Tuning a nanobody against the Smg homolog of Aliivibrio fischeri

The target, the Smg homolog protein: MMDVLMYLFETYIHSDVELNVEQEKLEDELLKAGFHQEAVYKALDWLEDLARLQDTDEHARVATGTSTSMRIYTQQEIDGINTACRGFLLFLEQIKVLTSETREMVIEQVMALETDELSLDDLKWVVLMVLFNVPGQESAYTQMEELLYTSDVGLTH

The starting binder, a 115-residue nanobody: QLQLVESGGGLVQAGGSMRLSCAASRNIRSYRVGWHRQAPGKQRELVAKIGVILLNYADSVKGRFTISRDNTKNTVYLQMNSLKVEDTAVYYCAADLGSSSEIYWGQGTQVTVSS

In silico complex, binder last:
């Protein structure tokens, strides 16, 4: 799934290509490239959800009064986001790469992956994709991208 | 609340063309917007859908119908070519923000294809 998402992000979203692509043709291309059908469907649905973050009018979310330095996680979130990943999100908020609003967008997109085995590298990619899609986060995106290149995080090339 | 208003329906001869419009009350660039149709005595079926990045068509309309979006006018179009009598139905515009989200429906527009 993550390899499909990285391919589509770099090919269609990150490179500013207009993406009014017929889903069946795109699915056929990805299947011919060796991706599994279930992973392709999940990835395409997830990217449609991600692309909605560009509409800031939908994300008029009121801050929930989290004046503390720590976000409280539900049990379902704890099951899907391990301690290392939650610590990384806290770190990113402390260095102001994430705001409370973009943190919540990241958590939403992580939970939408529906995986019990989110790696720290996967989380870093989700953060990058979220920041790319949210208007006004260009500086945060650049900082995040630099973190990924200057750390030994497995994001190569 | 999102409101959707369909227009462009009417009577057309088989083999003819028609364009339906779905005007939205607000910006819909982030919505998945689709056209559905319901023939008399049949269940409503998806005809075409346009998301943020993806397009979908029912097999029965592939190559004949084209969905498109004009975000400057908050409008989604369905261009219908090579119309058949079987395409006769009430056509509904629908929009949502995802599989778990609420679906907003228009009132429908009648399309009648005569032989």
């Amino acid at each position: 799934m993550m390899d499909v998402l990285m391919y589509l992000f770099e090919t269609y979203i990150h490179s500013d290509v207009e993406l009014n692509v017929e889903q069946e043709k795109l699915e056929d291309e990805l299947l011919k490239a060796g991706f599994h059908q279930e992973a392709v469907y999940k990835a395409l649905d997830w990217l449609e959800d991600l692309a909605r973050l560009q509409d800031t009018d939908e994300h008029a979310r009121v801050a929930t009064g989290t004046s503390t330095s720590m976000r409280i996680y539900t049990q379902q979130e704890i099951d899907g986001i391990n301690t290392a990943c939650r610590g990384f999100l806290l770190f990113l908020e402390q260095i102001k790469v994430l705001t409370s609003e973009t943190r919540e967008m990241v958590i939403e997109q992580v939970m939408a992956l529906e995986t019990d085995e989110l790696s720290l590298d996967d989380l870093k990619w989700v953060v990058l994709m979220v920041l790319f899609n949210v208007p006004g986060q260009e500086s945060a995106y650049t900082q995040m991208e630099e973190l990924l290149y200057t750390s030994d995080v497995g994001l190569t090339h | 609340q999102l409101q959707l208003v369909e227009s462009g329906g009417g009577l057309v001869q088989a083999g003819g063309s028609m364009r339906l419009s779905c005007a939205a009350s607000r910006n819909i660039r982030s919505y998945r917007v689709g056209w559905h149709r319901q023939a008399p005595g049949k269940q409503r079926e998806l005809v075409a859908k346009i998301g943020v990045i993806l397009l979908n068509y029912a097999d029965s309309v592939k190559g004949r119908f084209t969905i498109s979006r004009d975000n400057t006018k908050n409008t989604v179009y369905l261009q219908m070519n090579s119309l058949k009598v079987e395409d006769t139905a009430v056509y509904y515009c629908a929009a949502d923000l995802g599989s778990s989200s609420e679906i907003y429906w228009g009132q429908g527009t009648q399309v009648t294809v005569s032989s």

The site includes a loop at target L19 to E22, the adjoining helical residues Q23 and E24, and a helical face from target L44 to Q54 that leads into an acidic loop. The nanobody's CDR2 loop makes backbone hydrogen bonds with target V21 and Q23 and rests against the helical face, while CDR1 and CDR3 sit near target R52.

Numbering is sequential along each chain, without an antibody scheme, and residues belong to the binder unless labelled as the target's. All structures and outcomes here are computed, and none has been checked by experiment.

Round 1. V52E changes a CDR2 valine that rests on target A51 and hydrogen bonds through its backbone to target E48. The mutation is predicted to impair binding. No reliable pose emerges, but a negative charge so near target E48 is a plausible cause.

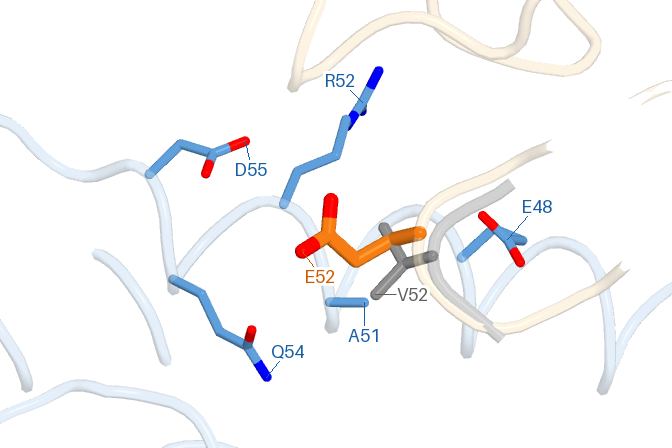
V52E beside target E48, A51 and R52, with the old side chain in gray, the new one in orange and target residues in blue. The close-ups each come from a single predicted structure, whose polar contacts are dashed; the text goes by what most predictions agree on, which may be fewer bonds.

Round 2. L55S replaces a CDR2 leucine that lies along target N20, V21 and E22 and pairs its backbone with target V21 and Q23. Affinity is expected to fall, so the starting design remains the running best. The binder cannot be placed with confidence; in this sequence, leucine may help hold the backbone pairing in position.

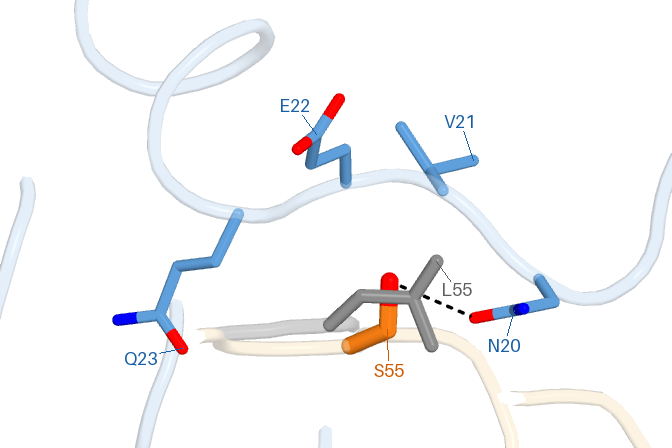
L55S beside target N20, V21, E22 and Q23.

Round 3. R29N+L55T+L97R alters all three CDR loops. R29 grazes target Q54, L55 lines the target loop, and L97 touches target R52 and E58. Predicted binding is about the same, and the mutations are dropped. N29 brushes target D55, while T55 preserves the backbone pairing. R97 forms a salt bridge with target E58 but approaches target R52 and R61, so attraction and repulsion may cancel.

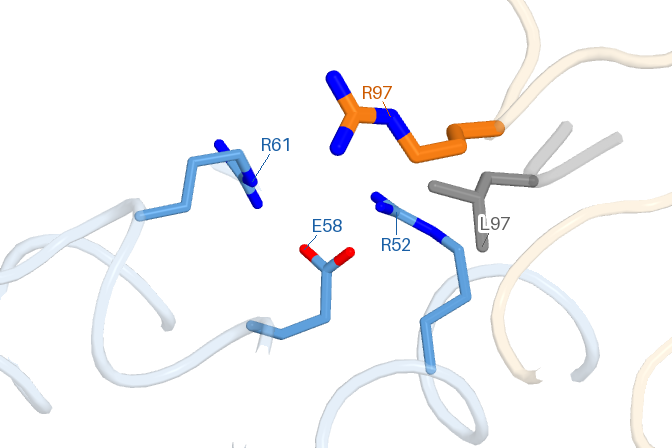
L97R among target R52, E58 and R61.

Round 4. L54Y enlarges a CDR2 residue that sits against target Q23, L44 and E48. This is predicted to improve binding and becomes the running best. Y54 keeps those neighbours and hydrogen bonds to the backbone of target L44, while R32 loses its salt bridge to target D49. Tyrosine probably suits this partly polar spot by offering both a broad ring and a hydroxyl.

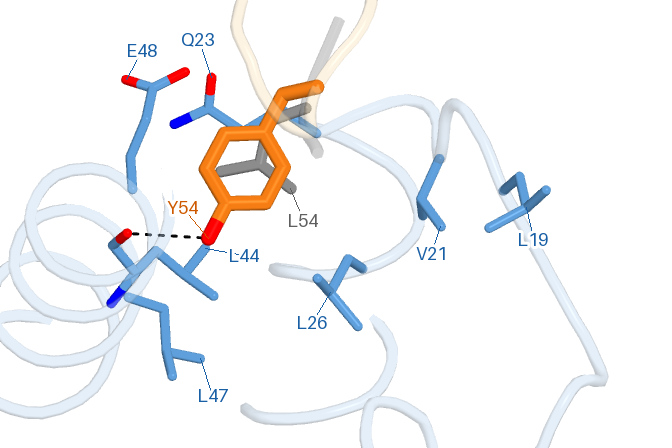
L54Y with target Q23, L26, L44 and E48.

Round 5. Y54L+S100G+I103E takes the tyrosine away from target Q23, L44 and E48 and changes two CDR3 residues that have no lasting target contact. Expected affinity hardly moves, and the running best keeps Y54. L54 still touches target L44 and E48, and neither CDR3 replacement engages the target. Regained contacts at I53 and L97 may offset the loss of tyrosine, though the combination leaves this unclear.

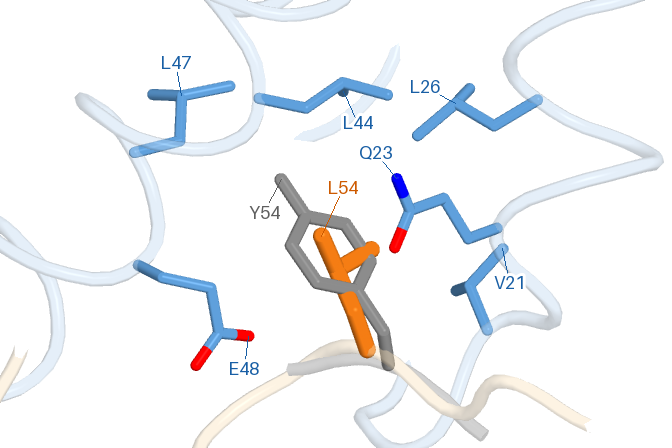
Y54L with target Q23, L44 and E48.

Round 6. L55S is now made alongside Y54, removing a leucine that touches target N20 and pairs with the backbone of target V21 and Q23. It is predicted to impair binding severely. No dependable pose results, which suggests that Y54 alone cannot make up for a small polar residue at 55.

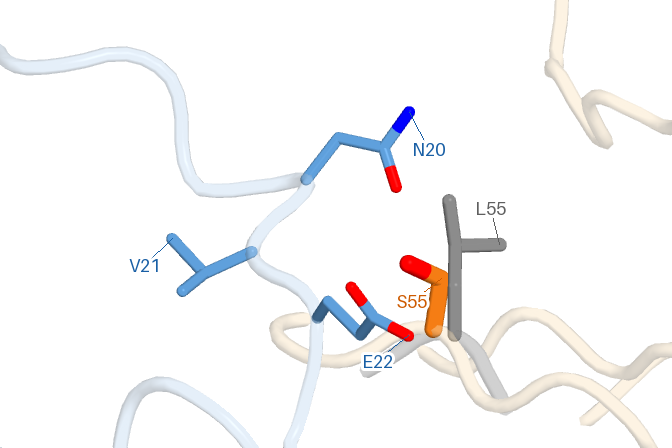
L55S next to target N20, V21 and E22.

Round 7. Y54S swaps the ring lying against target Q23, L44 and E48 for a short side chain that also bears a hydroxyl. A large reduction in affinity is expected. The complex is too uncertain to inspect, but since leucine and tyrosine are both accommodated here, bulk seems to matter more than a hydroxyl alone.

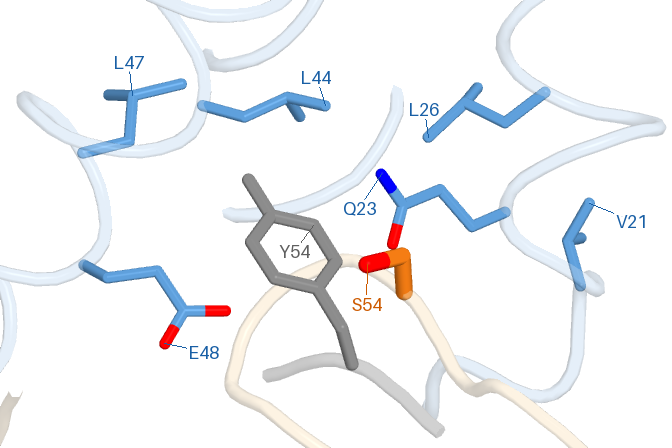
Y54S amid target Q23, L26, L44 and E48.

Round 8. S30G+Y54L+L55T changes a CDR1 serine that hydrogen bonds to target R52 and D55, along with the CDR2 residues touching target L44 and N20. The set is predicted to impair binding greatly and gives no trustworthy pose. Y54L and L55T each appeared in a neutral combination earlier, so suspicion falls on glycine loosening CDR1, although the losses could simply add up.

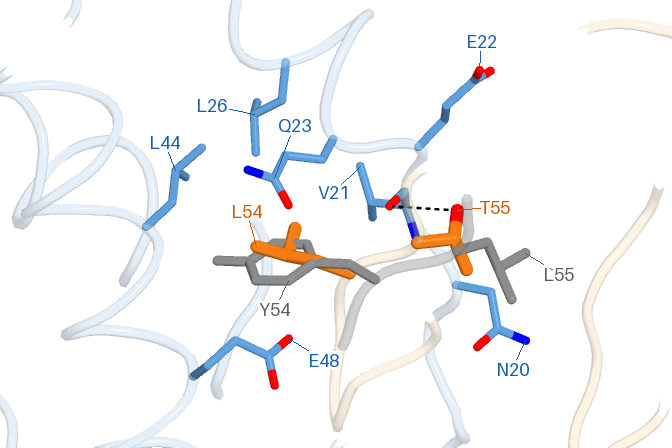
Y54L and L55T with target N20, Q23, L44 and E48.

Round 9. N27K puts a positive charge on a CDR1 residue that only skims target D57. Binding is predicted to stay much the same, and the round 4 design remains the running best. K27 does form a salt bridge with target D57. Such a pair may gain little if water already solvates both charges well.

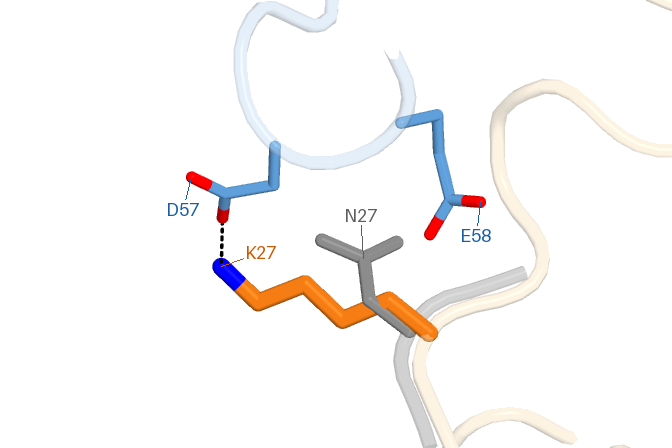
N27K near target D57 and E58.

Round 10. V52F places an aromatic ring where valine nestles against target E48 and A51. This is expected to reduce affinity sharply. There is no credible pose to examine, but the ring is probably too large for a position so close to the target helix.

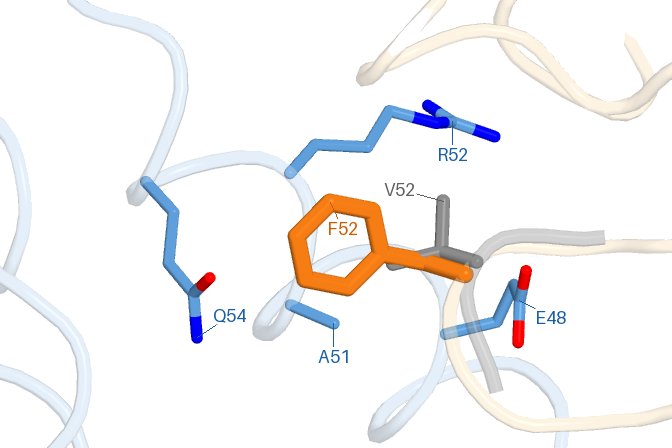
V52F beside target E48, A51, R52 and Q54.

Round 11. S30G+Y54L+E102G replaces the serine at target R52 and D55, the tyrosine at target L44, and a CDR3 glutamate with no stable partner on the target. Together they are predicted to impair binding badly, and the binder's placement becomes uncertain. S30G+Y54L is shared with round 8, which again hints that S30 matters without isolating it.

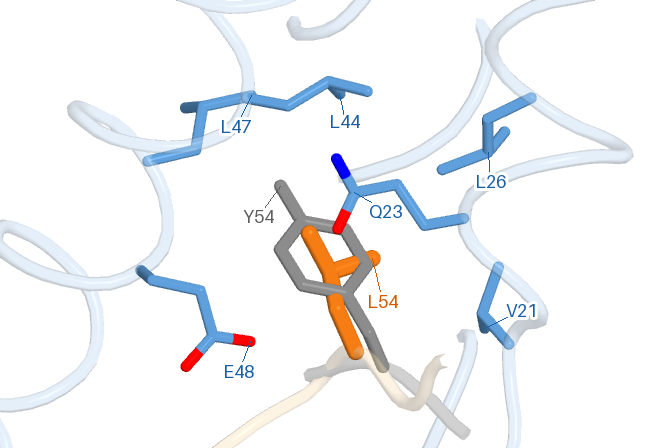
Y54L among target Q23, L26, L44 and E48.

Round 12. R29Y+V52I+L55S changes an arginine that now forms a salt bridge with target D55, the valine against target E48 and A51, and the leucine on target N20. The combination is expected to enhance affinity and becomes the running best. Y29 lies against target Q54 and D55, hydrogen bonding to target Q54 and the backbone of target A51. I52 reaches target R52, and S55 hydrogen bonds to target N20 with the backbone pairing intact. Extra grip on the helix may let the binder tolerate the serine, though no single mutation can be credited.

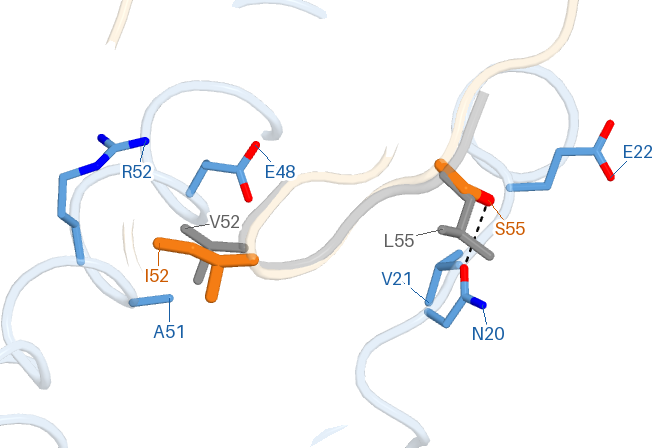
L55S and V52I with target N20, V21, E48, A51 and R52.

Round 13. L97Y changes a CDR3 leucine that by now has no persistent contact with the target. Predicted affinity is essentially unchanged, so leucine stays. Y97 settles against target R52 and E58, and R26 and R32 gain salt bridges, while framework I67 loses a hydrogen bond to target N20. The contacts do not explain why the gains bring no benefit.

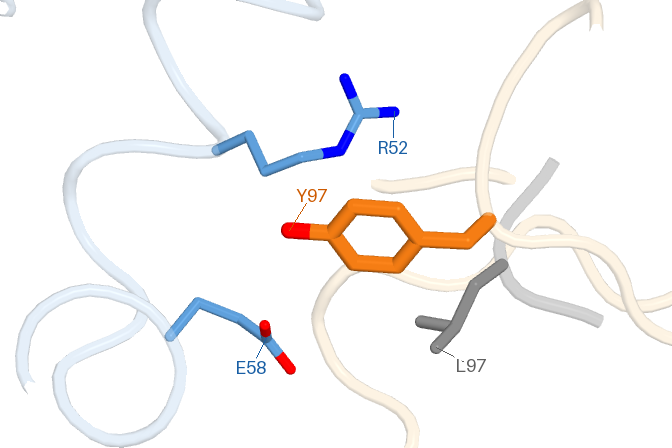
L97Y near target R52 and E58.

Round 14. G51S+I52L+S55L reworks CDR2, where G51 lightly touches target E48, I52 rests on target A51 and R52, and S55 bonds to target N20. It is predicted to impair binding heavily, leaving no convincing pose. The loop may need glycine's backbone freedom at 51, or a side chain that branches close to the backbone at 52, as valine and isoleucine do.

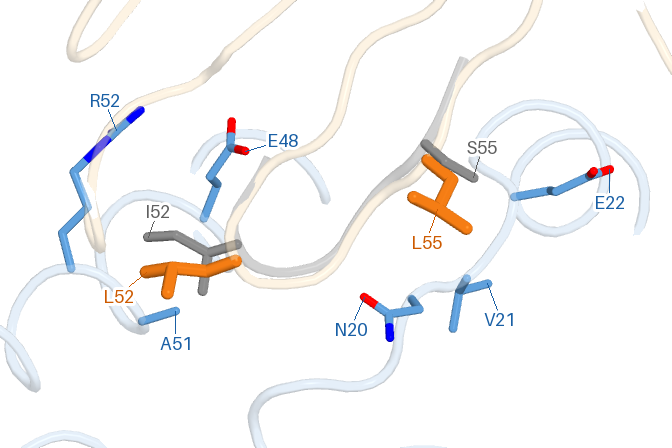
I52L and S55L with target N20, V21, E48, A51 and R52.

Round 15. S55L alone replaces the serine that hydrogen bonds to target N20. No real change in affinity is expected, and the running best keeps S55. Leucine leans on target N20 and retains the backbone pairing. This points to R29Y, V52I or both for the gain in round 12, and to G51S, I52L or both for the loss in round 14.

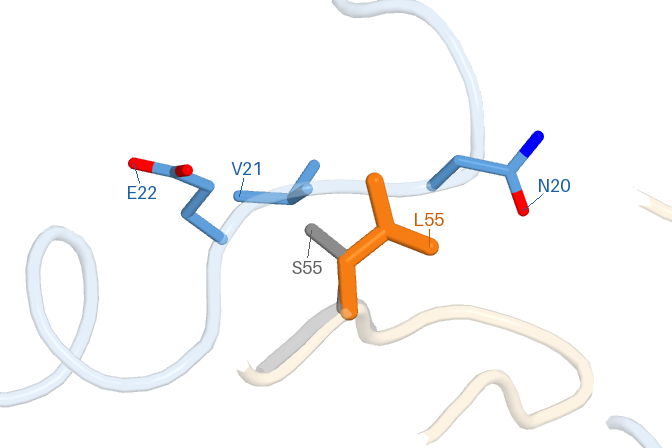
S55L alongside target N20, V21 and E22.

Round 16. G98E adds an acidic side chain at a CDR3 position that has no consistent target contact. The mutation is predicted to improve binding and is kept. E98 forms a salt bridge with target R52, which apparently outweighs both its closeness to target D49 and the loss of Y29's hydrogen bond to target Q54.

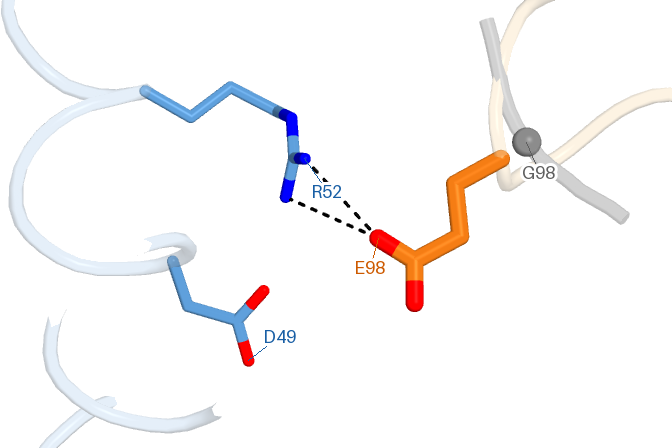
G98E near target D49 and R52.

The best design overall carries R29Y+V52I+L54Y+L55S+G98E. It is predicted to bind far better than the starting nanobody, with moderate confidence in the modelled interface.

Its sequence: QLQLVESGGGLVQAGGSMRLSCAASRNIYSYRVGWHRQAPGKQRELVAKIGIIYSNYADSVKGRFTISRDNTKNTVYLQMNSLKVEDTAVYYCAADLESSSEIYWGQGTQVTVSS

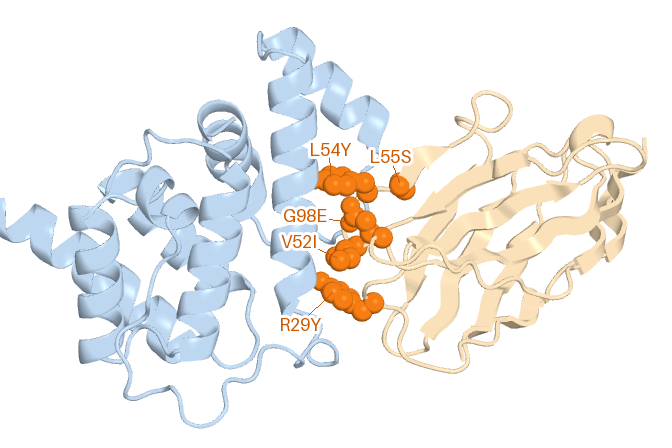
The whole final complex, with the target in pale blue, the binder in pale orange and side chains that differ from the start as orange spheres.

The predictions favor a binder built around CDR2, with positions 53 and 55 pairing backbone to backbone with target V21 and Q23. Position 54 needs bulk against target L44 and E48, preferably tyrosine. Position 52 suits valine or isoleucine, packed against target A51. At 55, leucine is the safer choice, since serine is tolerated only once Y29 and I52 are present.

Around that core, the favored design lays Y29 against the end of the target helix, keeps S30 hydrogen bonded to target D55, and offers E98 to target R52. The predictions argue against glutamate or phenylalanine at 52 and serine at 54, and, less certainly, against S30G, G51S and I52L. Although the target is acidic, adding positive charges near target D57 and E58 brings no predicted gain in binding.